Interviewer: The starting design is a nanobody against FeoA, a ferrous iron uptake component from Cyclobacteriaceae.

The target sequence: MTADQLKISHSAIIEDLIDSPLKVNLMELGFLPGKKITLQFKAPSNGPLAFLIENTLLALRKQEAALLQVKIIS

The starting nanobody: EVQLVESGGRLVRTGGSLRLSCAASGFTFSLALMGWFRQAPGKEREVVAAIFVGDGYTWHADSVKGRFTISRDNAKNTVYLQMNSLKPEDTAVYYCAANTRGGGDPFRRNYWGQGTQVTVSS

Co-folded model of the target and the binder:
């Protein structure tokens, strides 16, 4: 599944990044395979999503979060 | 240049109230995700509250819900943390953070203030 499909307050581990023009930028922000992310909250109406990673908050648009392949942590 | 300048941290008694301010410059305020983090001695930094500045949509950690409120003033490019019913466990350095694009930067980055100390005595 991809990170845009996470439910609020749920966590996942990044498995891979889908190839795109944004891949290097996402990796520079810290979205790397093996990293834990949590969807903390999101704005309504397909607005941006706020992810917690490495004790920092990062905003992604839904289409950007869809570039992160993840595995849900129970 | 992006700058975040926190202010308002001080010594207060248990049960007291305090408002922190974070003056922001060097980016379009309405496009930012901003938040308050805190770090107590010997503990990891944790997120306390956050706001999508543009639409004003907020989030608060469970440990502070009902006691702390994040807000913003668009005219002053400033984010606030109103802290009520303070407890000794709220003692920490409080950091303002922004996830946004600085001037001329095509990508979002994380920016941090220098922190402001809040101390809650018994």
């Amino acid at each position: 599944m991809t990170a845009d499909q996470l439910k609020i307050s749920h966590s996942a581990i990044i498995e891979d990044l889908i190839d795109s023009p944004l891949k290097v930028n996402l990796m520079e922000l810290g979205f790397l395979p093996g990293k834990k992310i949590t969807l903390q909250f999101k704005a309504p109406s397909n607005g941006p999503l706020a992810f917690l990673i490495e004790n920092t908050l990062l905003a992604l648009r839904k289409q950007e979060a869809a570039l992160l392949q993840v595995k849900i942590i129970s | 240049e992006v700058q975040l300048v926190e202010s308002g941290g001080r010594l207060v008694r248990t049960g007291g109230s305090l408002r922190l301010s974070c003056a922001a410059s060097g980016f379009t305020f309405s496009l930012a995700l901003m938040g308050w983090f805190r770090q107590a001695p010997g503990k990891e930094r944790e997120v306390v509250a956050a706001i999508f500045v543009g639409d004003g949509y907020t989030w608060h950690a469970d440990s502070v819900k009902g006691r702390f409120t994040i807000s913003r003033d668009n005219a002053k490019n400033t984010v606030y943390l109103q802290m009520n019913s303070l407890k000794p466990e709220d003692t920490a350095v409080y950091y303002c953070a922004a996830n946004t694009r600085g001037g001329g930067d095509p990508f979002r980055r994380n920016y941090w203030g220098q922190g402001t100390q809040v101390t809650v005595s018994s």

How does it sit?

Designer: Numbering each chain sequentially, the binder's Leu33 in CDR1 and Phe52, Tyr57 and Trp59 in CDR2 gather around the target's Phe41. In CDR3, Asn99 hydrogen-bonds to the backbone of target Ala59, and Phe107 meets a target helix at Asn25. The framework lies against target Asn55, Thr56 and Leu57. Every structure, gain, loss and tie here is computed rather than measured.

Interviewer: What does L33Y+N99G+F107Y+R108V do?

Designer: It underperforms badly in silico, with no reliable placement on the target. Binder Leu33 originally nestles among target Phe41, Ala50 and Leu57 through Ala59. Tyrosine could crowd that site and glycine could loosen CDR3, but no single swap can be blamed.

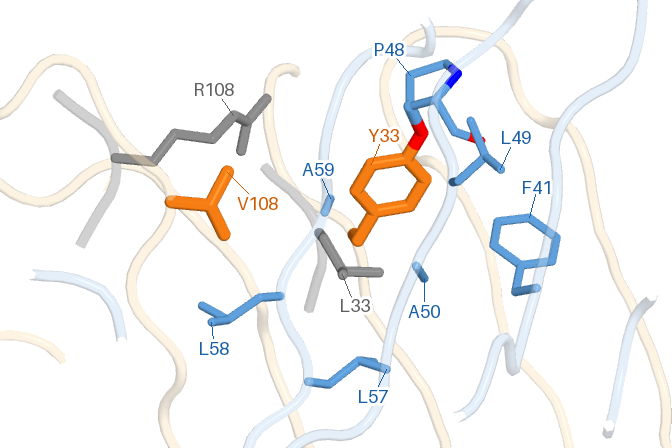
L33Y and R108V near target Phe41, Leu57 and Ala59, with old side chains gray, new ones orange and target residues blue. Here and below, any dashes link polar atoms that lie close in one sampled model; some don't hold up in repeat predictions, and the text doesn't count them.

Interviewer: And F52Y?

Designer: It is predicted to weaken binding greatly. Binder Phe52 covers target Phe41 through Ala43 and Pro48 through Ala50. Tyrosine hydrogen-bonds to the target backbone at Pro48 and Ala50 but gives up packing on Lys42, Leu49 and Ala50. Those bonds apparently cannot repay the lost fit.

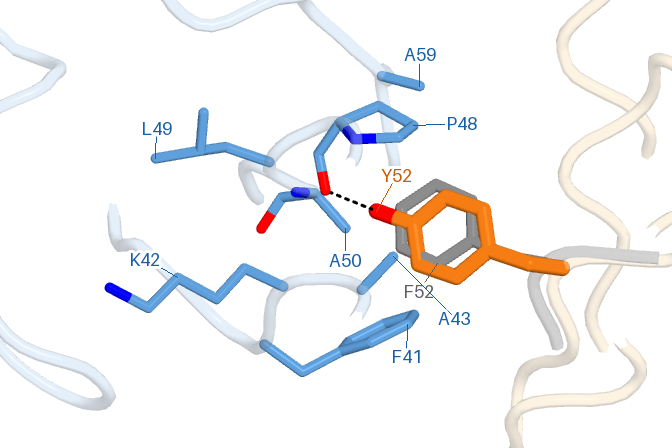
F52Y beside target Phe41, Pro48 and Ala50.

Interviewer: What about F52I+Y57K+N99T+R108K?

Designer: By the model, it is far less likely to bind. It removes the binder's Phe52 and Tyr57 rings from target Phe41, which may matter, but there is no trustworthy pose and the swaps cannot be separated.

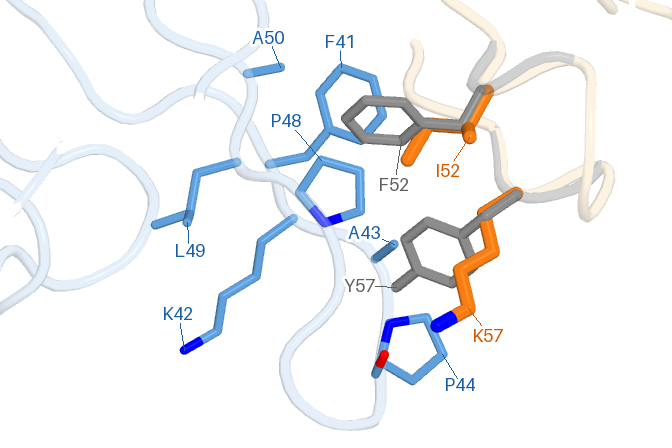
F52I and Y57K laid onto the earlier pose, near target Phe41, Pro44 and Pro48.

Interviewer: How does L33H fare?

Designer: The predicted effect is strongly negative, and the binder finds no convincing position. Histidine is polar and flat, probably a poor match for the oily target surface that leucine covers.

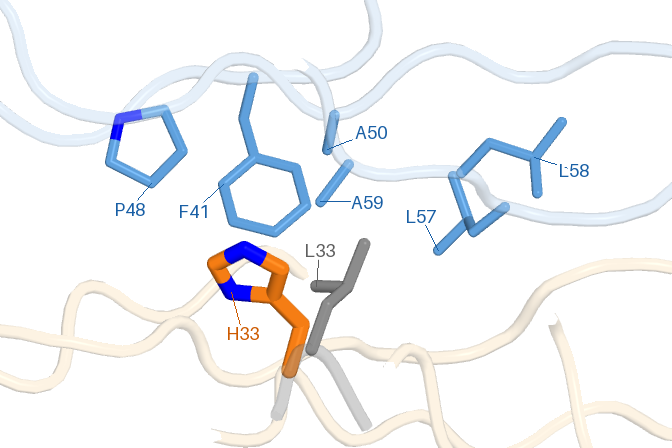
L33H laid onto the earlier pose, near target Phe41 and Leu57.

Interviewer: And F52D?

Designer: It underperforms severely in silico, leaving no dependable pose. Aspartate removes the ring's packing and would presumably have to shed water to sit against target Phe41 and Pro48, which is costly for a charge.

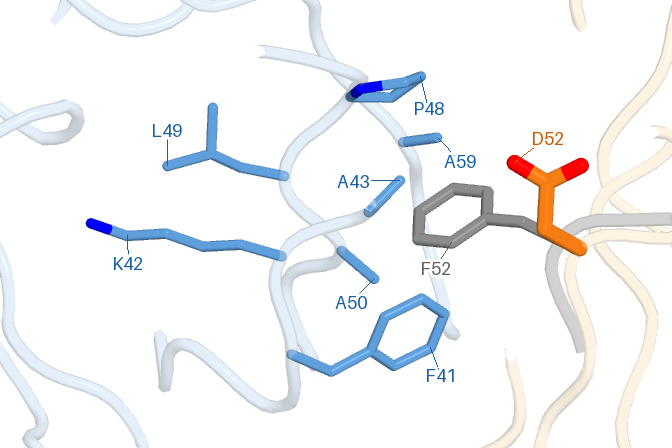
F52D near target Phe41, Ala43 and Pro48.

Interviewer: What happens with N110E?

Designer: The predicted effect is neutral, so the starting design remains the current lead. This CDR3 residue keeps its contact with target Leu58 and, being longer, also reaches Thr56, to no evident benefit.

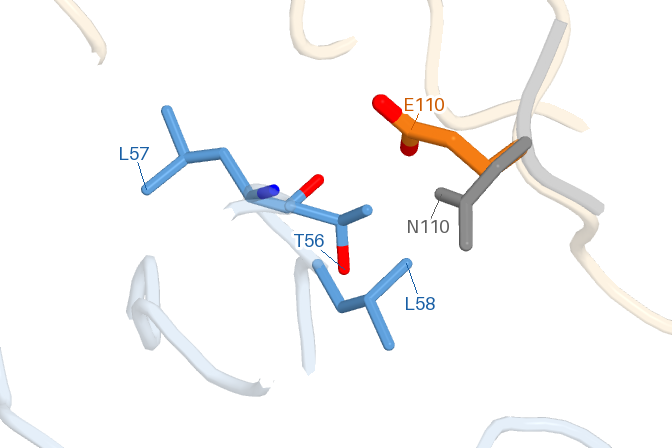
N110E beside target Thr56 and Leu58.

Interviewer: And F52W?

Designer: It is predicted to weaken binding sharply. Tryptophan reaches target Ala59 but leaves Lys42, while binder Leu33 and Asn110 both lose target Leu58. The larger ring may be pushing the surrounding interface out of place.

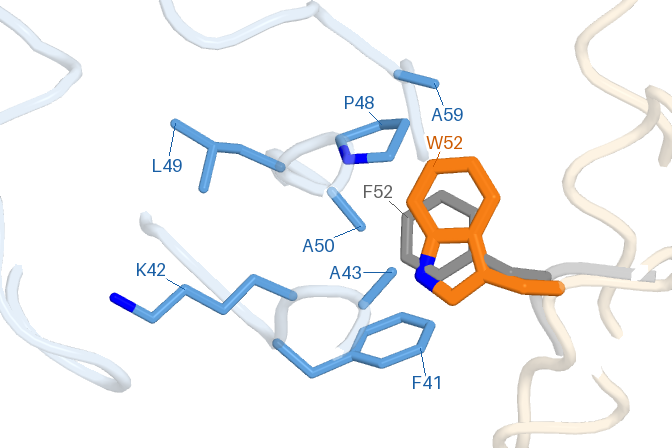
F52W among target Phe41, Pro48 and Ala59.

Interviewer: What does L33F do?

Designer: The variant is less likely to bind, by the model. Phenylalanine keeps leucine's contacts except target Ala50, and binder Arg108 gains a salt bridge to target Glu64. However, binder Phe52 and Tyr57 lose target Lys42, suggesting that even nonpolar bulk here disturbs the neighbours.

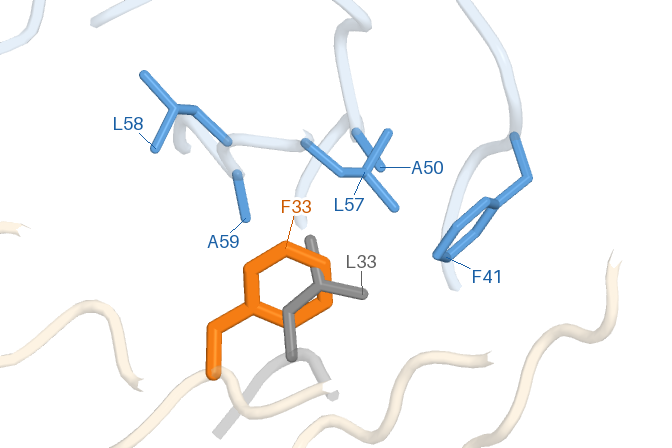
L33F against target Phe41, Ala50 and Leu57.

Interviewer: And Y57T?

Designer: It outperforms in silico and becomes the current lead. Binder Tyr57 spans target Phe41 through Pro44, whereas threonine touches only Phe41. Binder Asn110 also loses target Leu58. Those losses don't explain the gain, though the ring appears dispensable.

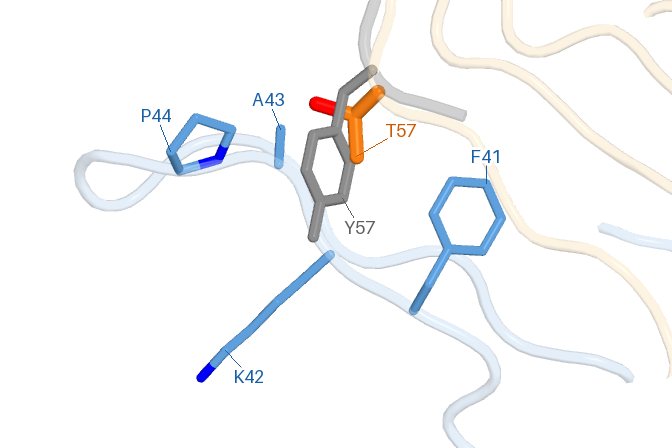
Y57T beside target Phe41 through Pro44.

Interviewer: What about L33I+D55W+W59K+F107L?

Designer: The predicted effect is negative. Binder Trp55 gains packing on target Ala43, Pro44 and Pro48, and binder Leu107 spreads along the helix. But binder Ile33 keeps only target Phe41 and Leu57, and binder Lys59 loses target Gln40. Losses at the centre may outweigh gains at the edges.

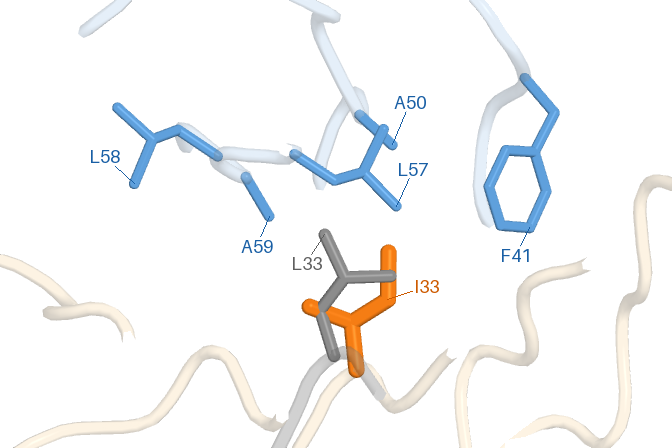
L33I near target Phe41, Leu57 and Ala59.

Interviewer: How does N99I fare?

Designer: It underperforms the current lead by a wide margin in silico. Isoleucine rests on target Leu57 and Leu58, but the hydrogen bond to target Ala59 disappears, and binder Leu33 loses some packing. The strand's backbone probably needs a polar partner, however oily its side chains.

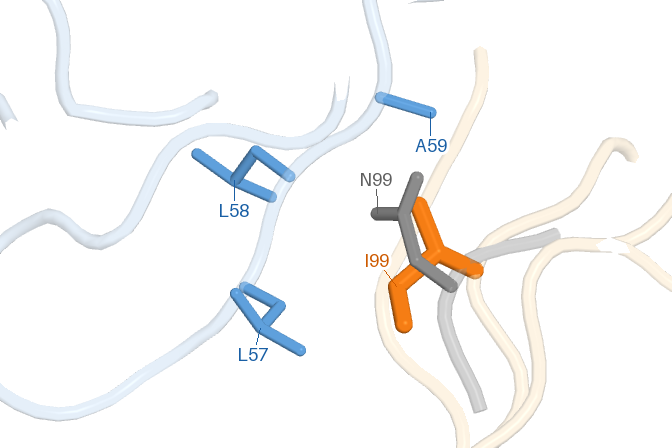
N99I along target Leu57, Leu58 and Ala59.

Interviewer: And L33D+T58I+F107T+R108Y?

Designer: Binding is much less likely, by the model, and no credible pose emerges. A charge in binder Leu33's nonpolar site is a plausible culprit, though this variant doesn't isolate it.

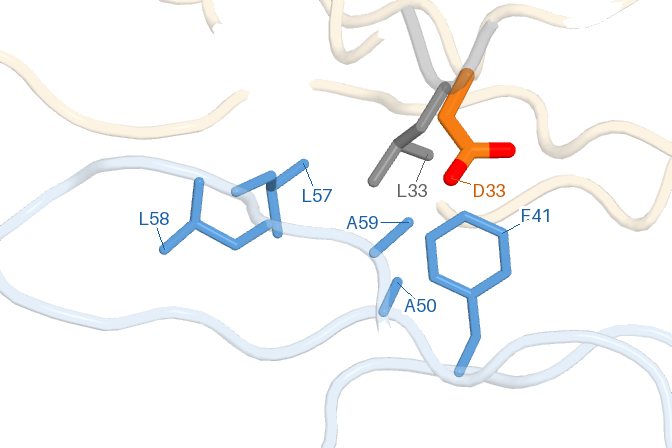
L33D laid onto the earlier pose, near target Phe41 and Leu57.

Interviewer: What does A32T do?

Designer: It is predicted to weaken binding. Neither side chain at this CDR1 position consistently touches the target, so contacts offer no explanation.

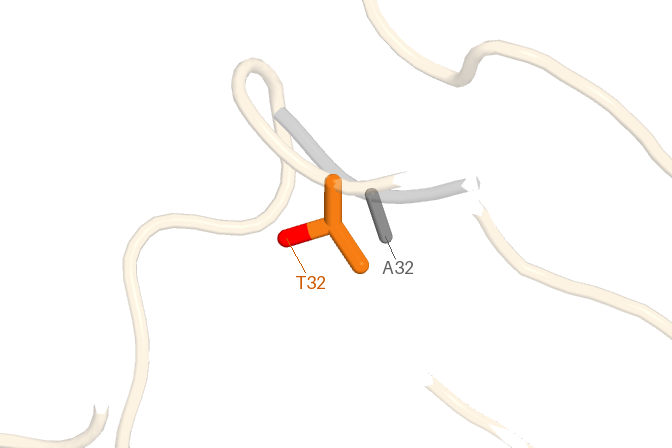
A32T, with no target residue close enough to draw.

Interviewer: And P106G?

Designer: It roughly ties in silico and is not kept. Glycine allows a loop more freedom than proline, but neither makes lasting target contact from this spot in CDR3.

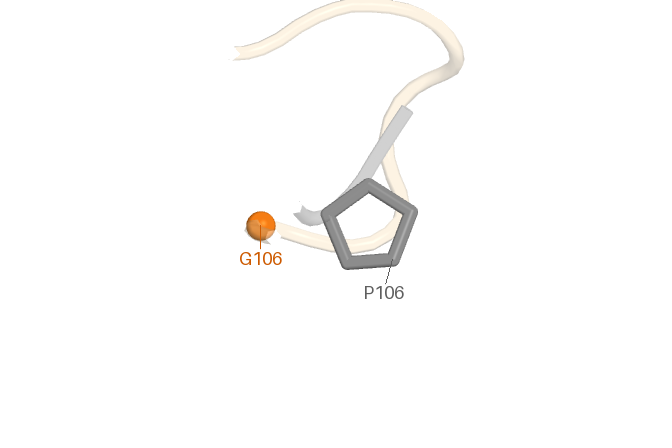
P106G, with no target residue near enough to show.

Interviewer: What about L33H, now with Y57T in place?

Designer: The predicted effect is again strongly negative. The binder shifts to another pose, where histidine only grazes target Gln40 and Phe41. Leucine's packing along target Leu57 through Ala59 is gone.

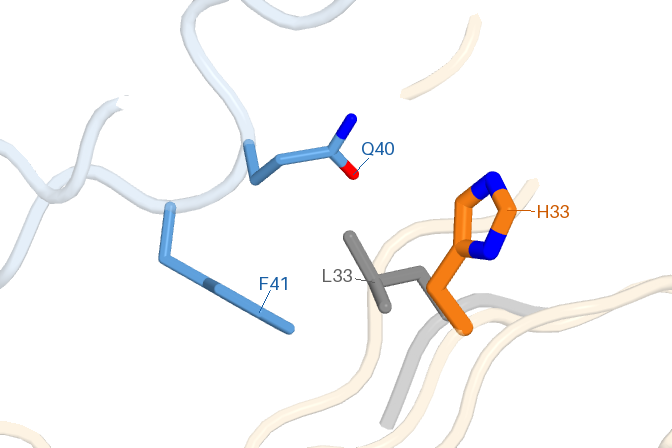
L33H near target Gln40 and Phe41, with the old binder laid onto the new pose.

Interviewer: And A32T+D105L+F107W+R108I?

Designer: It is predicted to strengthen binding, and all four swaps enter the current lead. Binder Phe107 rested on target Asn25, while binder Arg108 only brushed the target. Now binder Trp107 lies against target Pro21 and Leu22, binder Ile108 meets target Leu22 and Leu29, and both backbones hydrogen-bond to target Asn25. Binder Arg101 also gains a salt bridge to target Glu64. Nonpolar side chains plausibly suit the helix's leucines, but credit stays with the group, including binder Thr32 and Leu105, which have no stable contact.

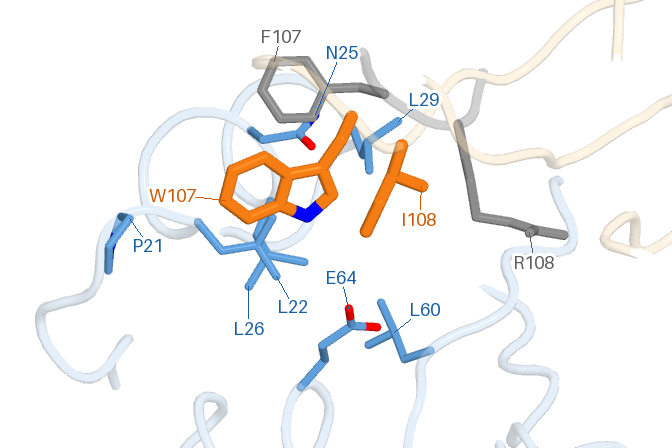
R108I and F107W beside target Pro21, Leu22, Asn25 and Leu29.

Interviewer: What happens with F29S?

Designer: It outperforms in silico and takes over as the current lead. Neither residue at this CDR1 position holds a target contact. Elsewhere, binder Val47 gains target Leu52 and binder Asn99 adds a hydrogen bond to target Leu57's backbone, while binder Leu33 and Phe52 shed some packing. The effect may be indirect, through loop shape.

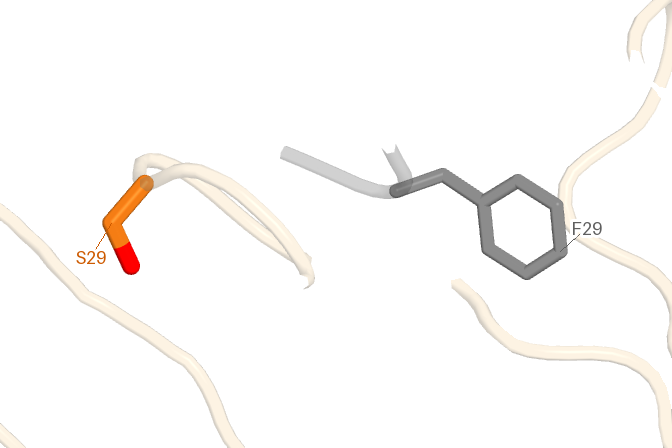
F29S, with the old binder laid onto the new pose and no target residue close enough to draw.

Interviewer: And L33Y as a single swap?

Designer: It is predicted to weaken binding greatly. Tyrosine hydrogen-bonds to target Leu57's backbone but abandons target Phe41 and Ala59, and binder Trp107 loses target Leu22 and Asn25. The ring seems too bulky to preserve the fit.

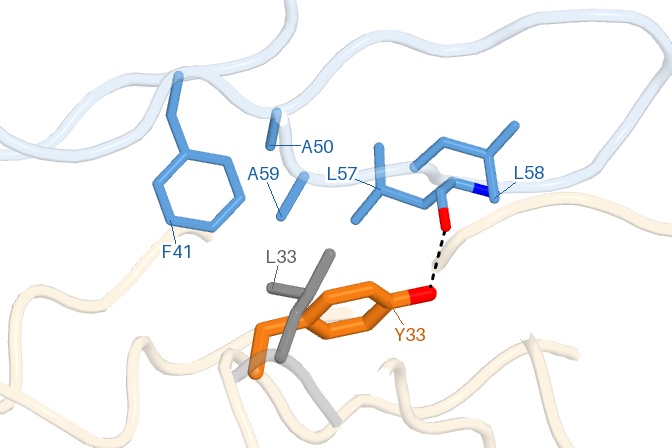
L33Y near target Phe41, Leu57 and Ala59.

Interviewer: Which design is best overall?

Designer: The one carrying F29S+A32T+Y57T+D105L+F107W+R108I. It far outperforms the start in silico, with a confidently predicted interface.

Its sequence: EVQLVESGGRLVRTGGSLRLSCAASGFTSSLTLMGWFRQAPGKEREVVAAIFVGDGTTWHADSVKGRFTISRDNAKNTVYLQMNSLKPEDTAVYYCAANTRGGGLPWIRNYWGQGTQVTVSS

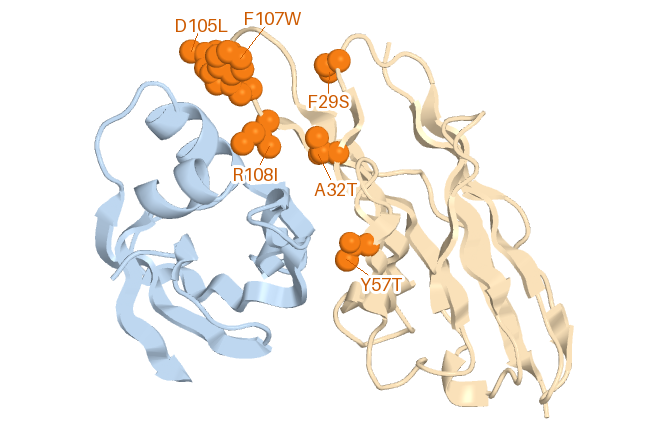
The whole final complex, target pale blue and binder pale orange, with side chains that differ from the start as orange spheres.

Interviewer: What does this target want from a binder?

Designer: The predictions favor closely sized nonpolar side chains around target Phe41, namely binder Leu33 and Phe52, flanked by Trp59 and a small Thr57. They favor a polar binder Asn99, bonding to the backbone of target Leu57 and Ala59, with framework support along target Asn55 through Leu57. On the helix, they support hydrophobic binder Trp107 and Ile108, alongside binder Arg101 pairing with target Glu64, though that evidence comes from combined swaps.

They argue against rings or charge at binder position 33, against enlarging binder Phe52 or making it polar, and against trading binder Asn99's hydrogen bonding for packing. In these models, extra contacts do not pay when that central fit is disturbed.